Biochemist: What are we starting from?

Structural biologist: The target is an archaeal ArnR1-like winged helix-turn-helix domain-containing protein, possibly just one domain of it, and the binder is a 91-residue minibinder. Every structure and effect here comes from computer prediction, with nothing measured in a lab.

Target: MSEPSFSVDASVLIGEGGVKLLIALRMGATTIEEVARLSGLNERVARAKFNTLQELGLVKEKEGRITLSSKGKTILEEVILECLRT

Starting binder: ERREKIKRQLELIKQSIEAIEDLIDRAKERFPDLSPEERERIRRGKRFLFDILKTAIVNEQRYLFENEDHVDEEIRELFQDALDALNRLRQ

The predicted pose of the binder on its target:
């Protein structure tokens, strides 16, 4: 008998735009403008994706600077490996 | 200040490409006998990551041309270094 389970799958909420944003932060973006430029996302889309990822605890904003959280760094590595998995 | 931030971003782009290349190399070493389906998934994943990194380099280059009267030789060399790393990733 299988157990019922709930899971919130961050990869469903991340999507391609979320991956692009996380990679932009890894590449040194610290503002939404820089995220948009490095990722190719529109600034409004980038802000919306950032807010979603912030609710998931993957990114943070402090004193006007945005960065990956520790959880965000881990999830990004997992997503990159998932893109490459065999 | 602004120039130095751009240089640091280009260095981080190169480093990010190299880190992804390392992850790809590690994945290949763990699975030496890949099925055709597995090889195709890796190819698609590499293309997705390649396109993201290429977009970053191209957009940063365009930004500098639109916002600077002169892009000096050091910045041009950093762009070339990032492009060289990107091209190695494609192979």
């Amino acid at each position: 008998m299988s157990e019922p389970s709930f899971s919130v799958d961050a990869s469903v909420l991340i999507g391609e735009g979320g991956v692009k944003l996380l990679i932009a932060l890894r590449m040194g973006a610290t503002t939404i403008e820089e995220v948009a430029r490095l990722s190719g996302l529109n600034e409004r889309v980038a802000r919306a994706k950032f807010n979603t990822l912030q609710e998931l605890g993957l990114v943070k904003e402090k004193e006007g600077r945005i960065t990956l959280s520790s959880k965000g760094k881990t999830i990004l590595e997992e997503v990159i490996l998932e893109c490459l998995r065999t | 200040e602004r120039r130095e931030k751009i240089k640091r971003q280009l260095e981080l782009i190169k480093q990010s490409i190299e880190a992804i290349e390392d992850l790809i190399d590690r994945a290949k070493e763990r699975f030496p006998d890949l099925s055709p389906e597995e090889r195709e998934r890796i190819r698609r994943g590499k293309r997705f990551l390649f396109d993201i990194l290429k977009t970053a380099i191209v957009n940063e280059q365009r930004y500098l041309f639109e916002n600077e009267d002169h892009v000096d030789e050091e910045i041009r060399e950093l762009f070339q270094d990032a492009l060289d790393a990107l091209n190695r990733l494609r192979q």

Biochemist: How does the binder sit?

Structural biologist: Mainly on its first two helices. Binder L12, I13 and A56 gather around target M27, while binder I20, L23, I24, I42 and L49 cover the hydrophobic patch of target I80, L81 and L84. Binder F48 and I52 lie along the target helix spanning E16 to I23, and binder N59, E60 and Y63 meet target R37.

Biochemist: What does R41Q do, in the second helix?

Structural biologist: It is predicted to improve binding and becomes the current lead. The arginine only grazes target C83, R85 and T86, whereas the glutamine rests against R85. Removing a positive charge beside a target arginine plausibly helps.

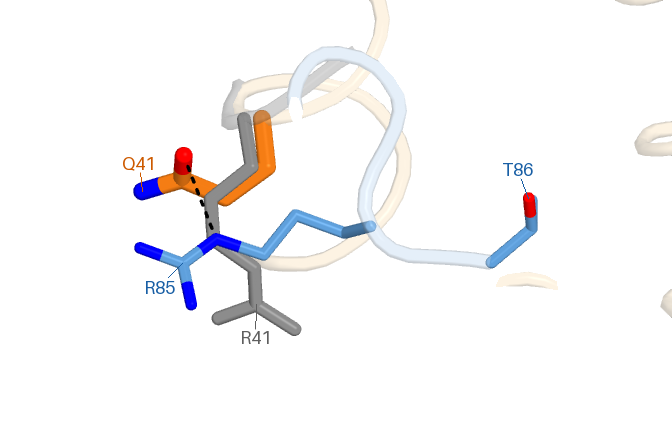
R41Q beside target R85 and T86, with the old side chain gray, the new one orange and target residues blue. In every panel, a dashed line is a polar contact in that particular model; some don't hold up in repeat predictions, and the text doesn't count them.

Biochemist: And L23F/I24V/I42T/F48I?

Structural biologist: This candidate is predicted to destabilize the complex, so we keep the lead. Binder F23 trades target E77 for L84, V24 stays on L84, and T42 replaces packing there with a hydrogen bond to its backbone. Binder I48 loses the phenylalanine's hold on target E16, V19 and C83. That loss is a suspect, but no single mutation can be blamed.

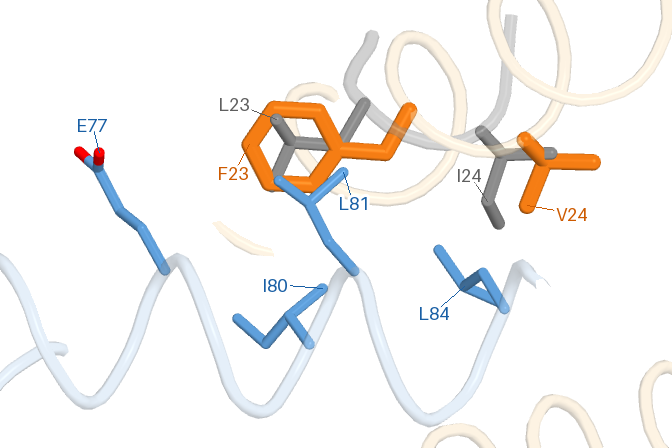
L23F and I24V with target E77, I80, L81 and L84.

Biochemist: How about A56L in the second helix?

Structural biologist: It is predicted to impair binding severely. The alanine nestles against target M27 and L38, close enough for a backbone-to-backbone hydrogen bond with L38. With leucine, no reliable binding arrangement emerges, probably because the larger side chain has no room.

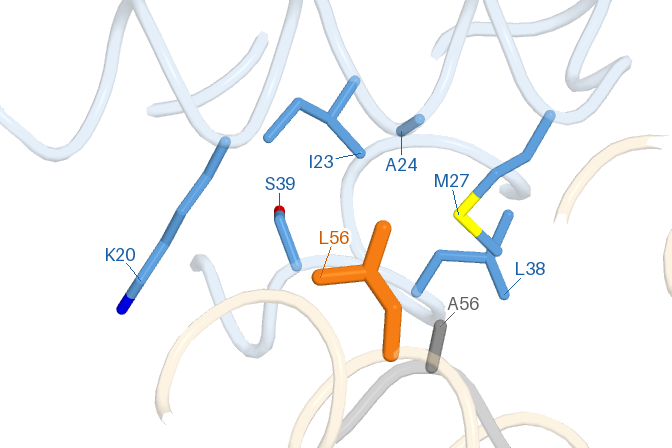
A56L among target I23, M27, L38 and S39.

Biochemist: What about I24V by itself?

Structural biologist: Alone, it is predicted to stabilize the complex, and it joins R41Q in the current lead. Both side chains touch target L84, and binder L49 now also reaches target C83. The smaller valine may let the helices settle better, though the contacts change little.

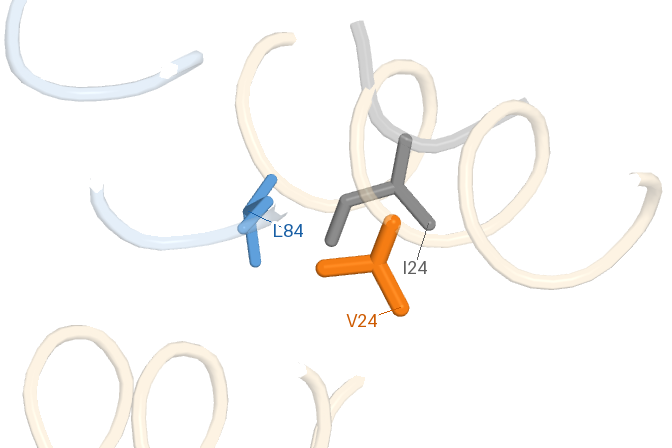
I24V next to target L84.

Biochemist: How does I13L/S16A/I20L/I52V fare?

Structural biologist: The combination is predicted to destabilize the complex greatly. Binder L13, L20 and V52 keep their predecessors' partners, but A16 loses the serine's hydrogen bond and packing with target R26. Binder L23 and L49 also lose some contact. The missing bond may matter, but so may the reshaped hydrophobic side chains.

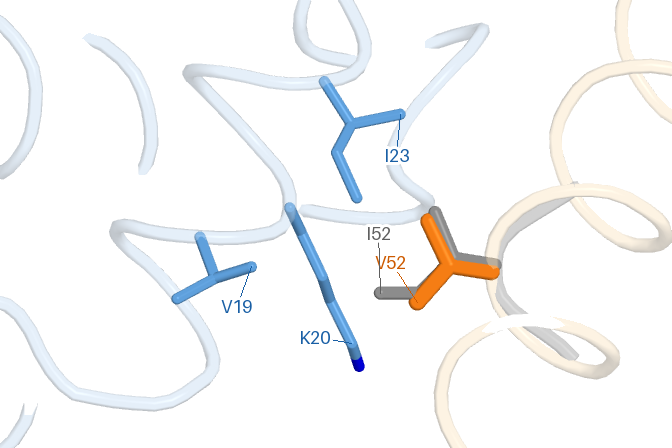
I52V with target V19, K20 and I23.

Biochemist: And I20V, in the first helix?

Structural biologist: Predicted binding is essentially unchanged, and the lead keeps isoleucine. The valine no longer steadily touches target I80, and binder L23 slips off it too, so those contacts appear to have some slack.

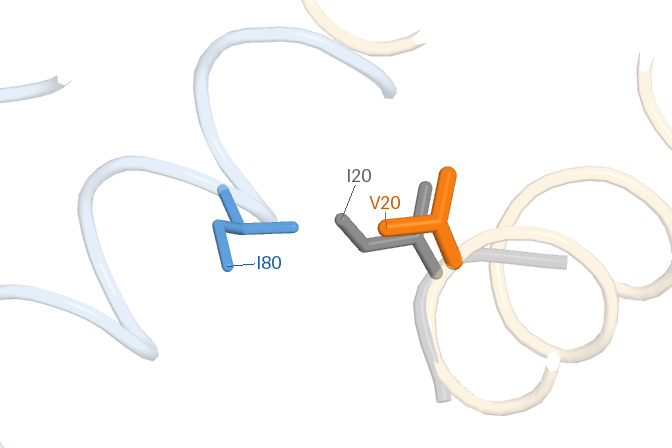
I20V near target I80.

Biochemist: What happens with Q9L?

Structural biologist: It is predicted to impair binding sharply. The glutamine hydrogen-bonds to target R37, which a leucine side chain cannot do, and the candidate has no dependable placement on the target. Leucine may suit these polar surroundings poorly, but the contacts don't establish the cause.

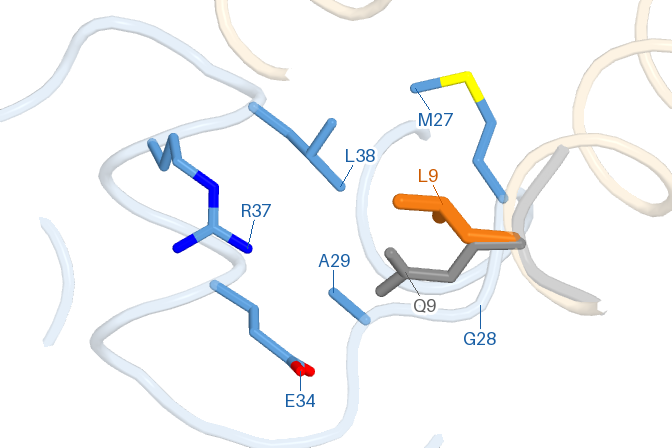
Q9L near target M27, E34, R37 and L38.

Biochemist: And L12R, one turn along?

Structural biologist: That is predicted to destabilize the complex. Like the leucine, the arginine lies on target M27, and it adds contact with G28 and a hydrogen bond to the backbone of target R26. It also brings a positive charge close to that same arginine, and repulsion may outweigh the gains.

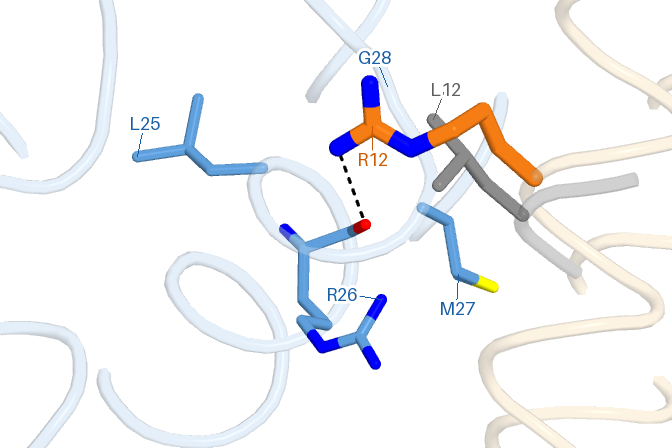
L12R beside target R26, M27 and G28.

Biochemist: What does L23I do?

Structural biologist: It is predicted to impair binding. The leucine covers target I80 and L81, while the isoleucine shifts to L81 and L84, and binder Q9 loses its bond to target R37. Since I20V gives up I80 contact harmlessly, the trouble may be how a side chain branched nearer the backbone fits here.

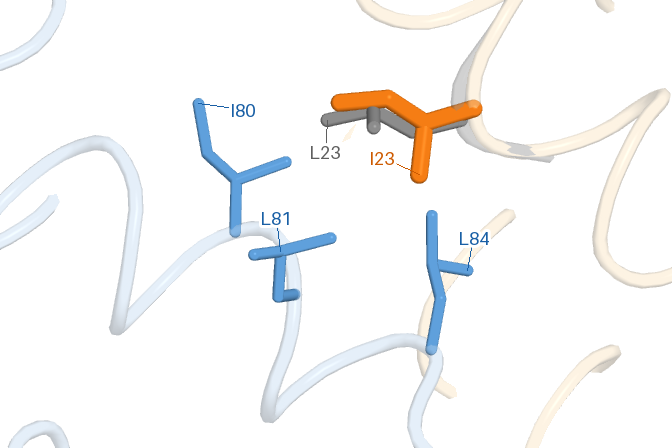
L23I with target I80, L81 and L84.

Biochemist: And I52F in the second helix?

Structural biologist: The mutation is predicted to destabilize the complex badly. The isoleucine fits against target K20 and I23, but with phenylalanine the binder finds no convincing position. The ring is probably too bulky.

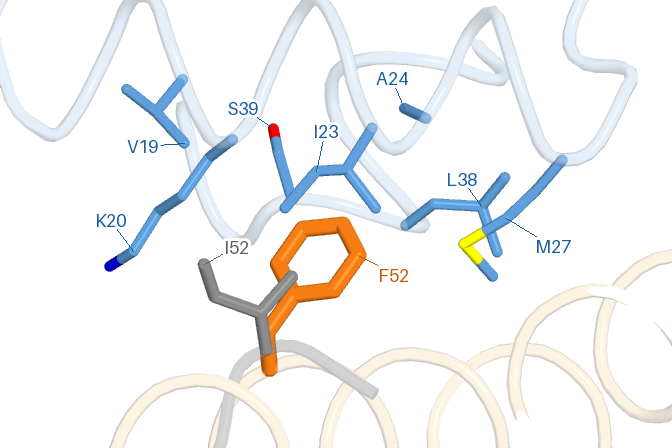
I52F among target V19, K20, I23 and M27.

Biochemist: What about the charge reversal K5E?

Structural biologist: It is predicted to leave binding about the same, so the lead stands. The lysine's salt bridge with target E34 disappears, and the glutamate finds no lasting partner. Binder Q9 also loses its hydrogen bond to target R37. Neither link seems essential, so that bond alone is unlikely to explain Q9L.

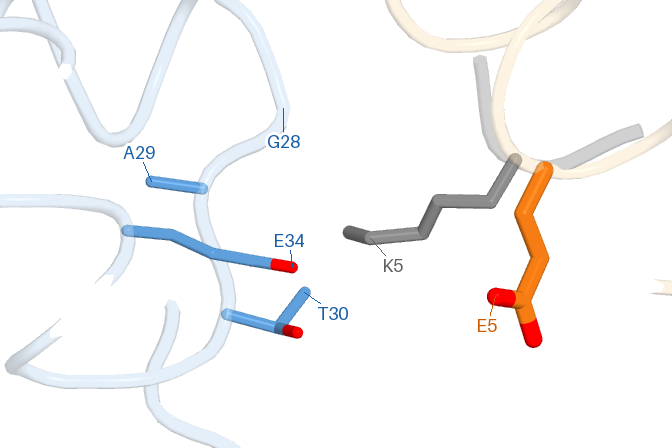
K5E near target T30 and E34.

Biochemist: How does Q9E/I13T/Q15Y/L49N come out?

Structural biologist: It is predicted to impair binding drastically, leaving no trustworthy arrangement. In the lead, binder Q9 bonds to target R37, I13 touches target M27, Q15 brushes target R26, and L49 sits on target I80, C83 and L84. Making two hydrophobic contacts polar could be costly, but the four effects cannot be separated.

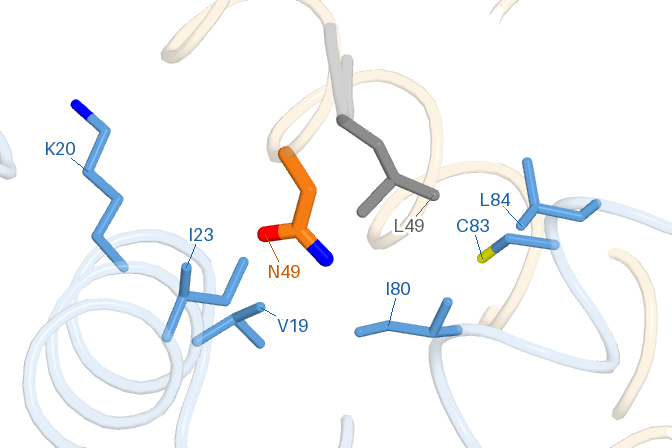
L49N with target I80, C83 and L84.

Biochemist: And Q41L?

Structural biologist: Leucine there is predicted to destabilize the complex strongly. In the current lead the glutamine only skims target C83. The leucine packs against target T86, while binder S16 loses packing on target R26. The contacts don't explain so large a drop, though this spot seems to prefer a neutral polar side chain.

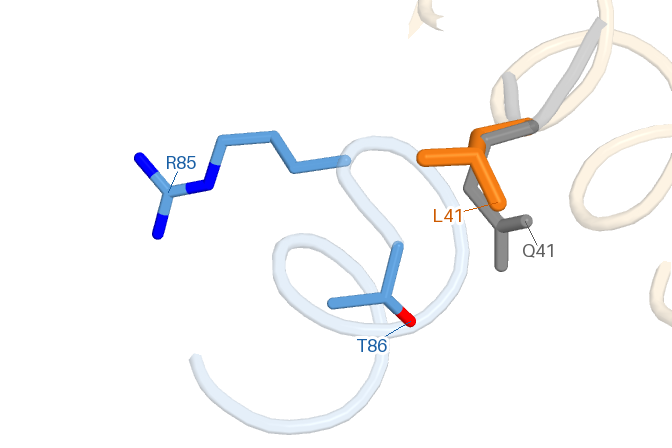
Q41L beside target R85 and T86.

Biochemist: What of T55A, in the second helix?

Structural biologist: It is predicted to impair binding greatly. The threonine lightly touches target L38, S39 and G40, and the alanine only L38. Binder S16 and L49 also lose packing, on target R26 and C83 respectively. The threonine may help set the binder's position, but its faint contacts hardly account for the effect.

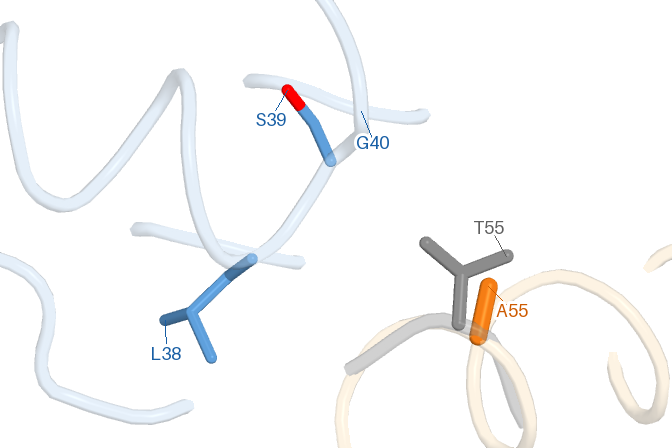
T55A with target L38, S39 and G40.

Biochemist: And L12K/L23I/F48Y/N59P?

Structural biologist: Together they are predicted to destabilize the complex severely, with no credible placement. The original binder residues all make contacts: L12 with target M27, L23 with target I80 and L81, F48 with target E16, V19 and C83, and N59 with target R37, including its backbone. L23I is unfavorable alone, lysine may repel target R26, and proline could distort the second helix, but their shares are unknown.

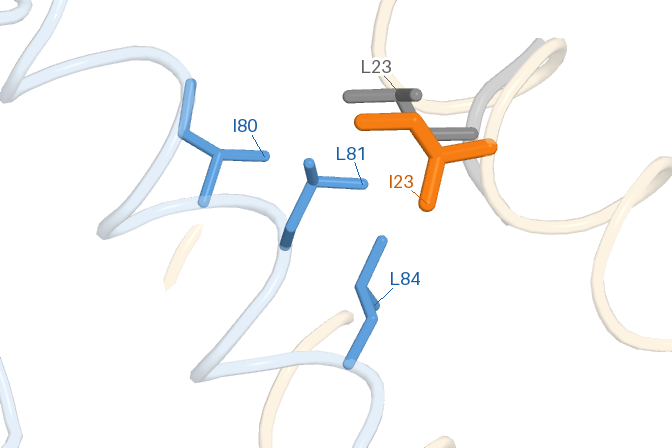
L23I with target I80, L81 and L84, the variant laid onto the earlier design's pose.

Biochemist: What does S16T/A27V/I42F/H70P do?

Structural biologist: This candidate is predicted to improve binding and becomes the current lead. Binder T16 keeps the serine's interactions with target R26, adds a hydrogen bond to its backbone, and reaches target M27. Binder V27 packs on target L84 and T86, where alanine scarcely reached L84. Binder F42 stays on target L84, and loop position 70 has no steady contact either way. Binder R26 also gains a salt bridge with target E77. Fuller packing may be responsible, but no mutation can take the credit alone.

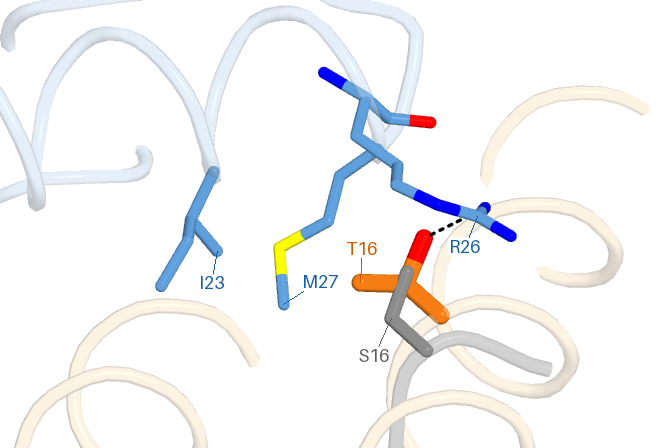
S16T with target I23, R26 and M27.

Biochemist: Which design is best overall?

Structural biologist: That one, carrying S16T/I24V/A27V/R41Q/I42F/H70P. It is predicted to bind far better than the start, with a confidently modelled interface.

Final binder: ERREKIKRQLELIKQTIEAIEDLVDRVKERFPDLSPEEREQFRRGKRFLFDILKTAIVNEQRYLFENEDPVDEEIRELFQDALDALNRLRQ

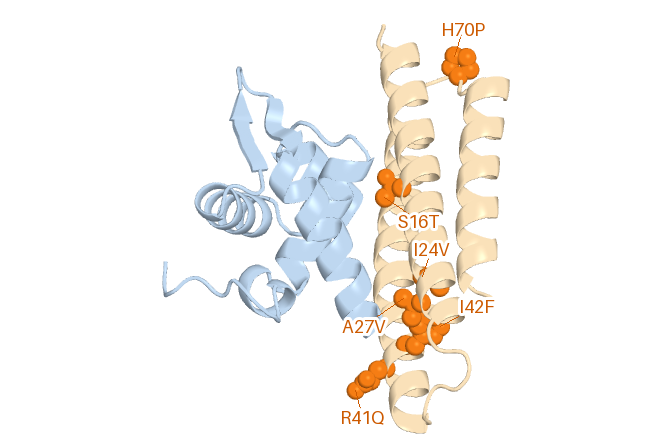
The final complex, with the target pale blue, the binder pale orange and side chains that differ from the start as orange spheres.

Biochemist: So what does this target want from a binder?

Structural biologist: The predictions favor closely fitted hydrophobic side chains on two patches. Around target I23, M27 and L38, that means binder L12, I13, a moderately sized I52 and a small A56. Over target I80, L81 and L84, it means leucine at binder 23 and valine at 24, supported by V27, F42 and L49, with F48 reaching target V19. These supporting residues are never tested singly.

Around those patches, the predictions favor neutral polar residues at binder 9, 41 and 55, and perhaps a hydroxyl at 16 for target R26. Binder N59, E60 and Y63 meet target R37 in both the starting and final designs, while positions 5 and 20 tolerate the single changes tried. The things to avoid are extra bulk at binder 52 or 56, leucine at 9 or 41, isoleucine at 23, alanine at 55, and positive charge facing target R26 or R85.